# Side-chain recognition between a minibinder and a type III secretion chaperone

The target is a bacterial type III secretion system chaperone.

Target sequence: MTLKETLCQALDQLGADSGDYQFDDHSTIVMSFDDVGDIYLDPRDGEQVWLWGMIEEVSEQARSVLAEPLLAEVIRPVGHWDAGAMVLRADGRVGGMLHPEYVIEPSRLAEALQDFHECLARMQAIR

Starting minibinder: MSSAERFRLHRLHRLLVRALRRRYGVPPIVMLQKAADSDDPADPVYDALALVGGERIQRRMRASEIEAFARQ

This is the structural model for those sequences.
Amino acid sequence: MTLKETLCQALDQLGADSGDYQFDDHSTIVMSFDDVGDIYLDPRDGEQVWLWGMIEEVSEQARSVLAEPLLAEVIRPVGHWDAGAMVLRADGRVGGMLHPEYVIEPSRLAEALQDFHECLARMQAIR
Amino acid sequence: MSSAERFRLHRLHRLLVRALRRRYGVPPIVMLQKAADSDDPADPVYDALALVGGERIQRRMRASEIEAFARQ
């Protein structure tokens, strides 16, 4: 099963009727779920798939409020990340490489996308 | 894809999300990807899928068309 087929089925399980539309398997797909910001699904060589979100620039006050919960998310062990937890980049990206088990199975990918969406929603709810 | 292409993808995606939210009054699910057969680097073609307000909207759009849609 290709990545786009896996993604489409995962989205269907999350209640998003993606239909038969087939995106290219080798280009970045950006998705928005509600208003939590963009989620990037980024295929790489070796069947690696990276999942990123953005902690968008917010007011200085909101950044201060986000520091503690962001640290809590970064240290939380999460099995769908290959590294065991998500990574924060200096440019504001959060996420990382998905564990391969979560890339090849639609229900596992749906699980990872749902958890990551909820993680981003927790960040957005604080500000 | 290059950094410039990624920034454009991000900006165009944000324009579509905002425009569709404004038109339908509810948050959309929007997927956007540069089309593999895009032929003009100055005005690339994108494949878009939007799920909003119970509708499924699937379009192939140039960057300029997305910008024009967002201005409406």

All structures and binding outcomes here come from prediction, and none has been measured.

## 1. Q33R

The Q33R mutant is predicted to associate less readily than the starting design, which remains the current lead. On the binder's first strand, Q33 lies against target F23 and I29 and hydrogen-bonds to the target backbone at D24 and S27. Arginine yields no reliable pose, perhaps because its longer, charged side chain cannot reproduce that geometry.

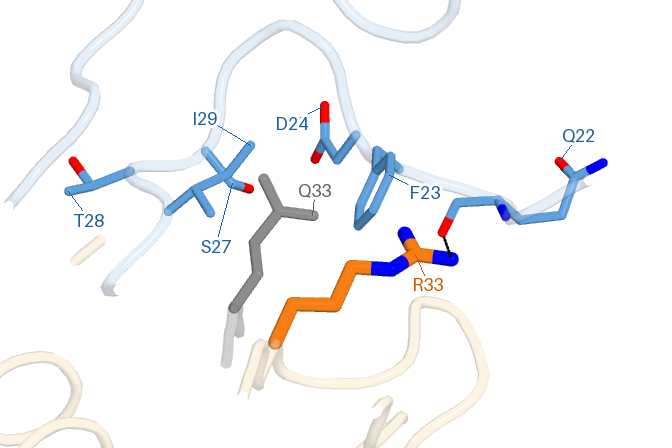
Q33R beside target F23, D24, S27 and I29, with the old side chain gray, the new one orange and target residues blue. Throughout, dashed lines are the polar contacts of just the one model drawn; the discussion ignores those that don't recur across predictions.

## 2. V17K/V30L

Following V17K/V30L, the binder is predicted to bind far more strongly, and this mutant becomes the current lead. In the first helix, V17 only grazes target S32, whereas K17 forms a salt bridge with target D38. On the first strand, L30 retains the backbone pairing with target S32 and adds another hydrogen bond to it. Charge complementarity plausibly helps, but the two contributions cannot be separated.

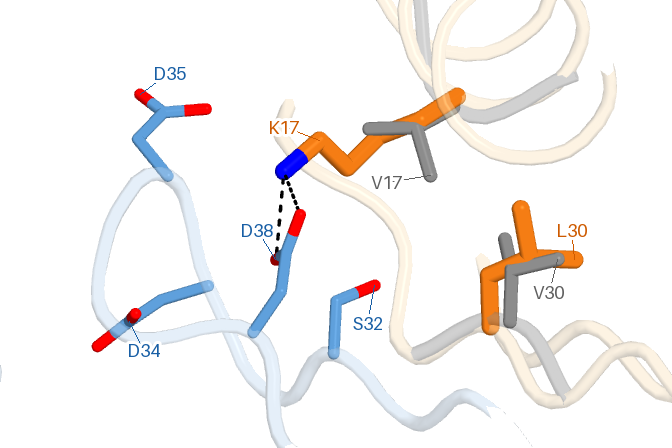
V17K/V30L with target S32, D34, D35 and D38.

## 3. L32E

Carrying L32E, the binder is expected to bind far less readily than the current lead. Binder L32 pairs with target V30 through the backbone, and the mutant cannot be placed with confidence. Glutamate has the same backbone groups, so its charge or lower strand propensity may be responsible.

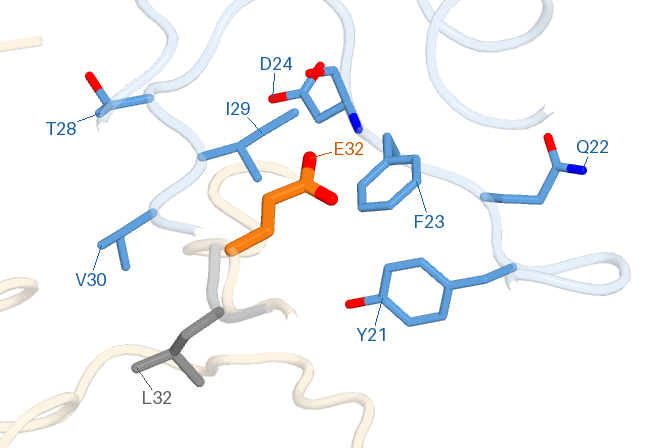
L32E, overlaid on the earlier pose, near target F23, I29 and V30.

## 4. Q33N/A36K

In the presence of Q33N/A36K, modelled binding appears greatly diminished. In the current lead, Q33 bonds to the target backbone while loop residue A36 rests on target D24. The mutant has no dependable pose. Asparagine may be too short to deliver its amide, although the lysine could also interfere.

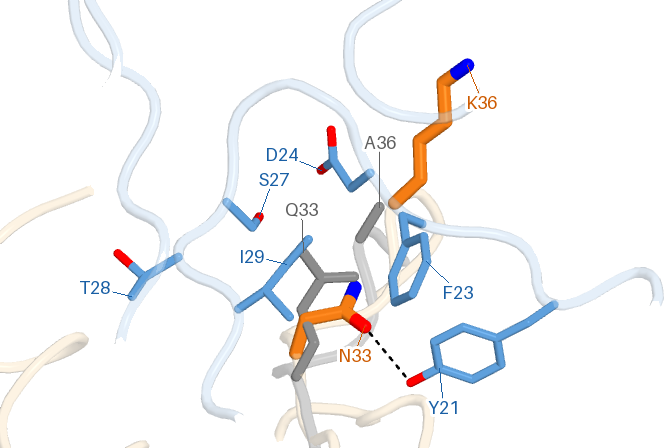
Q33N/A36K with target D24, S27 and I29.

## 5. R6F/Q33R

R6F/Q33R counts as a heavy loss for predicted binding. In the first helix, R6 forms a salt bridge with target D42 but sits near the like charge of target R44. No convincing complex emerges to show what phenylalanine does there. Q33R is unfavorable alone in the starting design, so this result says little about R6F.

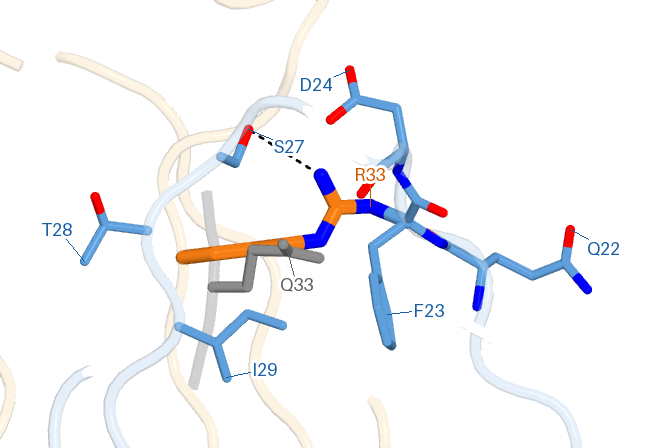
Q33R among target F23, D24, S27 and I29.

## 6. L30E/L51K

The computed outcome of L30E/L51K is a large loss of engagement. Binder L30 pairs with target S32, and L51, on the second strand, covers target A16 and D17. With both charged, the binder's placement becomes uncertain. Losing nonpolar surface may cost more than lysine could gain near an aspartate.

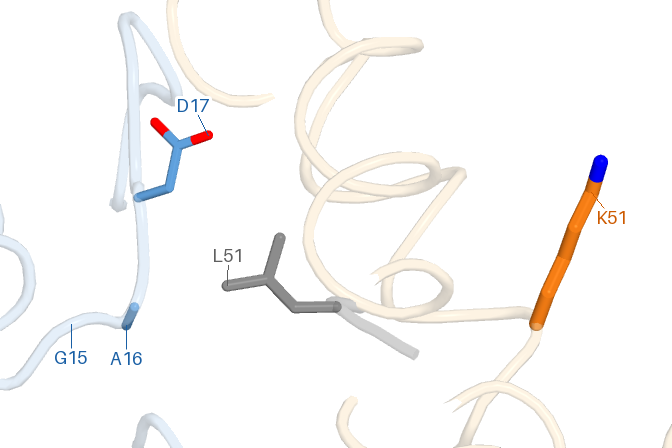
L51K, superimposed on the earlier pose, beside target G15, A16 and D17.

## 7. L9S

The L9S mutant is predicted to associate far less readily than the current lead. From the first helix, L9 presses against target T28 and V30, and serine leaves no trustworthy pose. A small polar group probably cannot replace this hydrophobic contact.

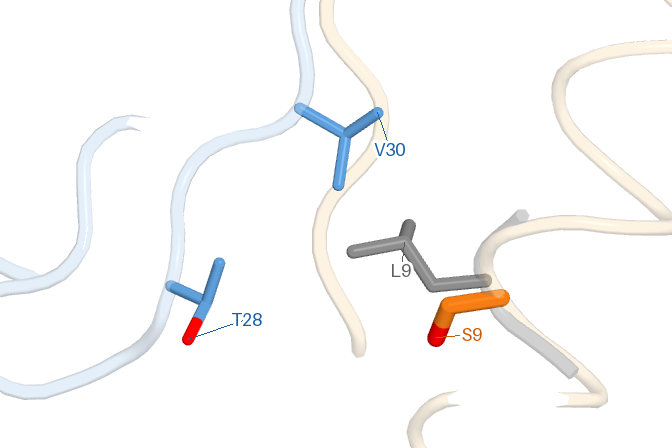
L9S opposite target T28 and V30.

## 8. M1F

Following M1F, predicted binding is about as strong as before, and the current lead stands. Methionine and phenylalanine both rest on target T28, suggesting that the binder's N terminus accepts either nonpolar group.

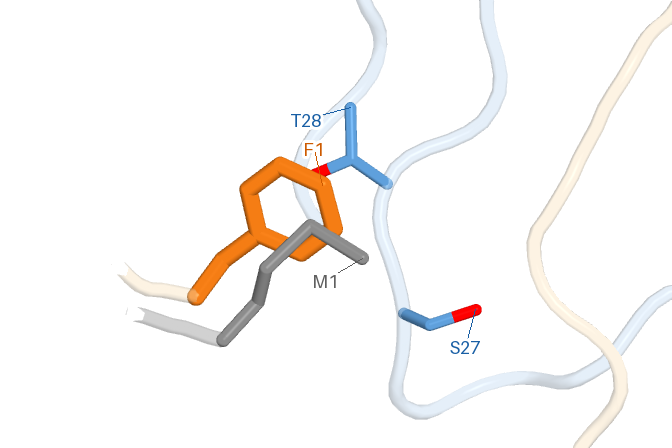
M1F next to target S27 and T28.

## 9. M1F/R21H

With M1F/R21H, the binder is expected to bind much as before, and neither mutation is kept. Binder F1 touches target S27 as well as T28. In the first helix, H21 barely reaches target D35, with which R21 forms a salt bridge. That bridge seems dispensable, unless the terminal contact offsets its loss.

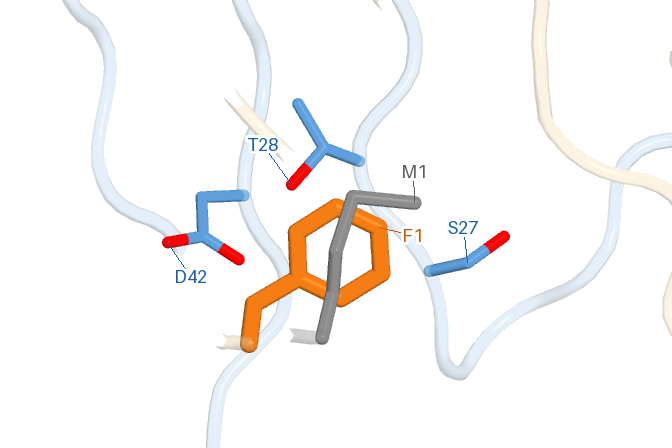
M1F with target S27, T28 and D42.

## 10. S3D/H10M

In the presence of S3D/H10M, modelled binding appears enhanced, and both first-helix mutations enter the current lead. Binder H10 touches and hydrogen-bonds to target Y40, while M10 gives up the bond and lies against both Y40 and M54 of the target. A flexible nonpolar chain plausibly suits this patch. Position 3 makes no consistent contact before or after, though an indirect contribution remains possible.

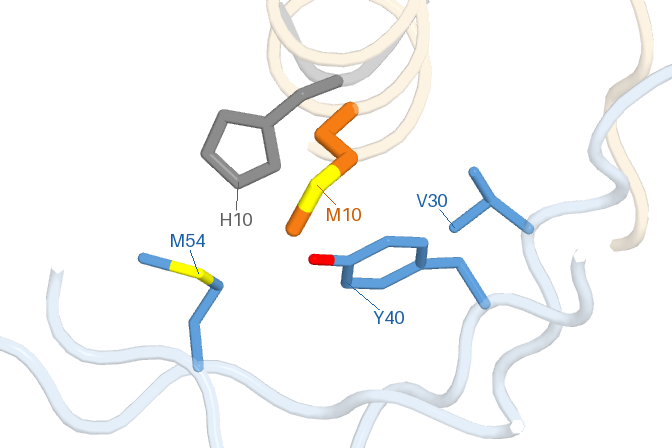
H10M facing target V30, Y40 and M54.

## 11. H13S/Q33M

H13S/Q33M rates as a major setback for predicted binding. In the first helix, H13 lies over target V30 and S32 and hydrogen-bonds to the latter. Serine has less reach, and methionine lacks the amide of binder Q33. Either deficit could explain why no reliable pose results.

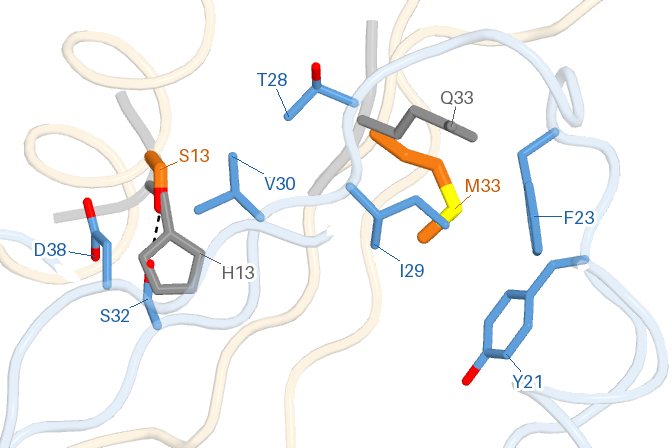
H13S/Q33M with target F23, I29, V30 and S32.

## 12. K17L/R56K

For K17L/R56K, the computed outcome is a steep fall in engagement. Binder L17 touches target S32 but forfeits the salt bridge to target D38 and a hydrogen bond to the D35 backbone. On the third strand, K56 keeps the hydrogen bond to the target backbone at D17 but loses that at S18. Binder R14 now pairs with target D38, apparently without making up for the lost polar contacts.

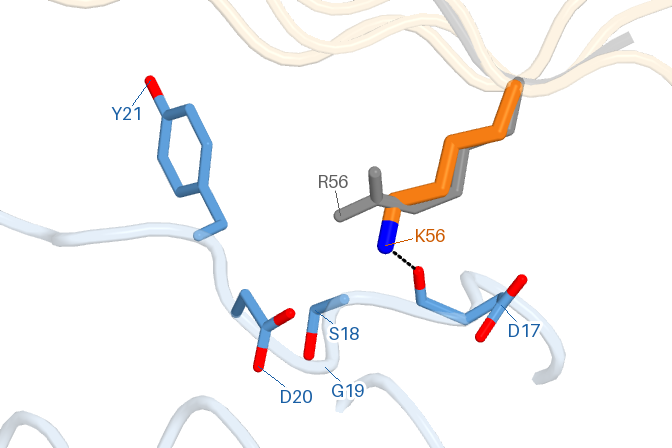
R56K beside target D17, S18 and Y21.

## 13. H13L/P27K

The H13L/P27K mutant is predicted to associate much less readily than the current lead. Binder L13 still covers target V30 and S32 but cannot hydrogen-bond through its side chain. In the loop before the first strand, K27 gains a salt bridge with target D35 and loses proline's contact with target D34. Binder L30 also loses a hydrogen bond to target S32. Poorer bonding there, or a looser loop, may outweigh the new ion pair.

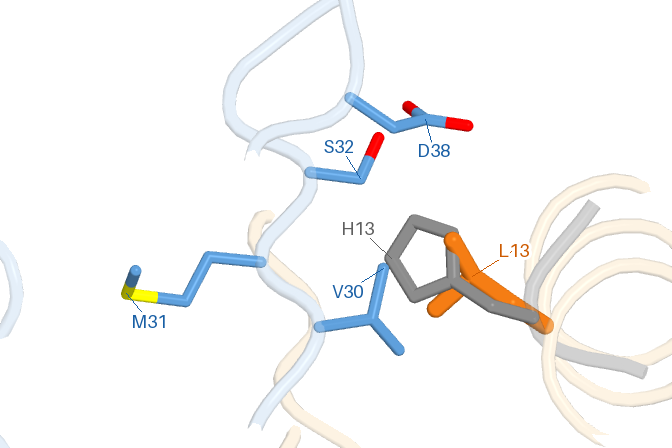
H13L over target V30, S32 and D38.

## 14. R6F

Following R6F alone, the binder is predicted to bind more strongly and becomes the current lead. Binder R6 touches target Y40 and pairs with D42, but lies near the target's positive R93. F6 packs against both Y40 and R93, and neighboring binder F7 gains contact with target M54 and D91. Better packing and relief of repulsion probably outweigh the lost salt bridge. This also points to Q33R as the likely liability in mutant 5, although the background differs.

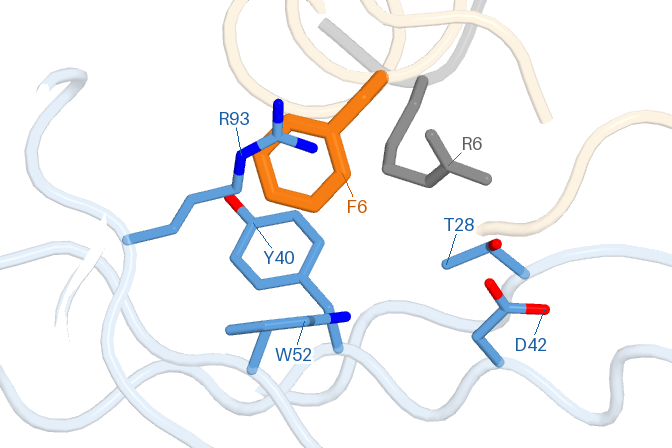
R6F among target Y40, D42 and R93.

## 15. M31I/A36Y

Bearing M31I/A36Y, the binder is expected to bind about as before, so the current lead is retained. On the first strand, I31 keeps contact with target F23 and M31 while exchanging target L11 for Y21. Binder Y36 rests on target D24, as alanine does. Both sites seem to tolerate a change of shape.

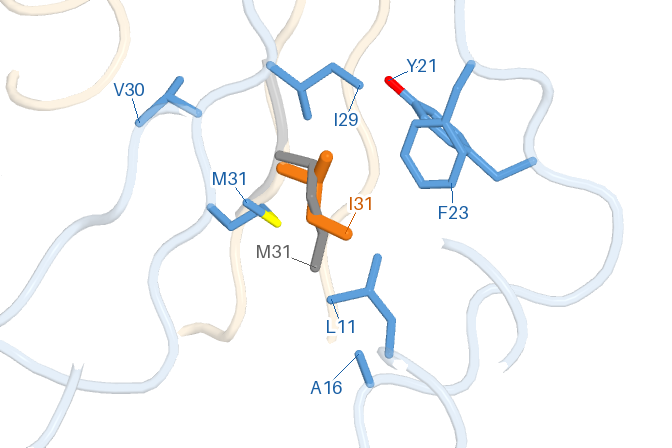
M31I with target L11, Y21, F23 and M31.

## 16. F6A/Q33L

With F6A/Q33L present, modelled binding appears diminished. Binder A6 scarcely reaches target Y40 and loses target R93. Binder L33 settles against target Y21, F23 and I29, bonding to Y21 through its own backbone, but the hydrogen bonds to target D24 and S27 disappear. The new contacts apparently cannot replace both the ring and the amide.

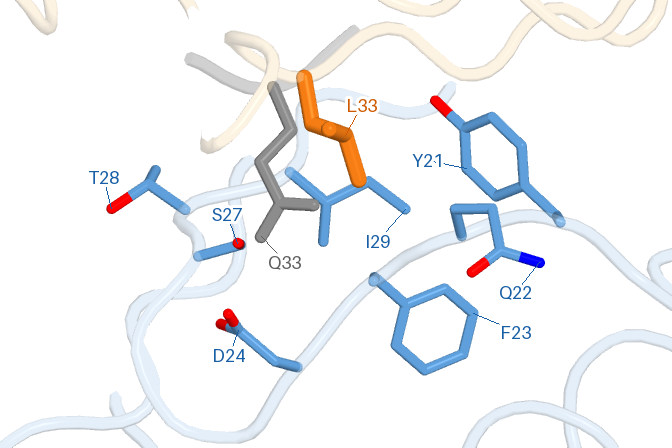
Q33L near target Y21, F23, D24 and I29.

## 17. F6N/D47F

F6N/D47F counts as a loss for predicted binding and is not carried forward. Binder N6 hydrogen-bonds to target T28 instead of covering target Y40 and R93. On the second strand, F47 gains packing and a backbone hydrogen bond with target Y21, which D47 only brushes. As in mutant 16, losing the ring at position 6 is a plausible cause, though it is not isolated.

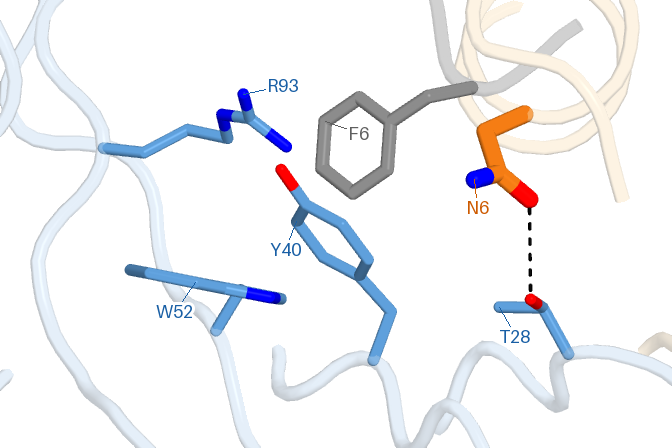
F6N with target T28, Y40 and R93.

## What the target wants from a binder

The best design overall is mutant 14, which carries S3D/R6F/H10M/V17K/V30L. It has a confidently modelled interface and is predicted to bind far better than the start.

Final sequence: MSDAEFFRLMRLHRLLKRALRRRYGVPPILMLQKAADSDDPADPVYDALALVGGERIQRRMRASEIEAFARQ

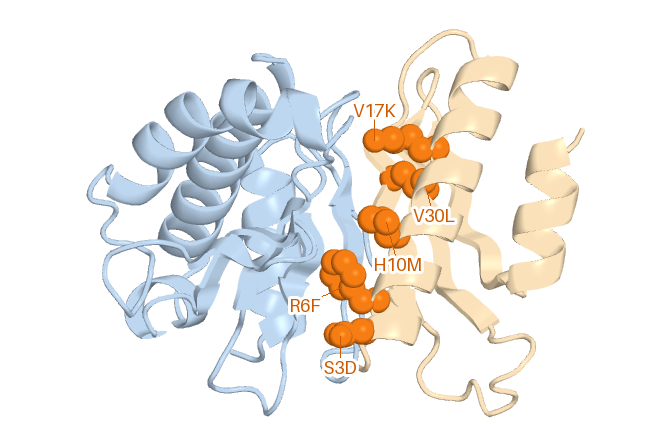
The final complex, with the target pale blue, the binder pale orange and side chains that differ from the start as orange spheres.

The predictions favor a binder strand whose L30 and L32 pair with the target backbone at S32 and V30. Alongside it, they favor a nonpolar residue at binder position 31 and glutamine at 33 to reach the target backbone at D24 and S27.

On the binder's first helix, they favor an aromatic ring at 6 against target Y40 and R93, leucine at 9 over target T28 and V30, and methionine at 10 against target Y40 and M54. Farther along, the preference turns polar, with histidine at 13 for target S32 and lysine at 17 for target D38. Support for positions 10, 13 and 17 comes only from paired mutations. Binder positions 1, 21 and 36 appear more permissive.

The predictions disfavor a small polar residue at binder position 9, glutamate at 32 and the joint introduction of charges at 30 and 51. They also disfavor every mutant tried that replaces the binder's Q33.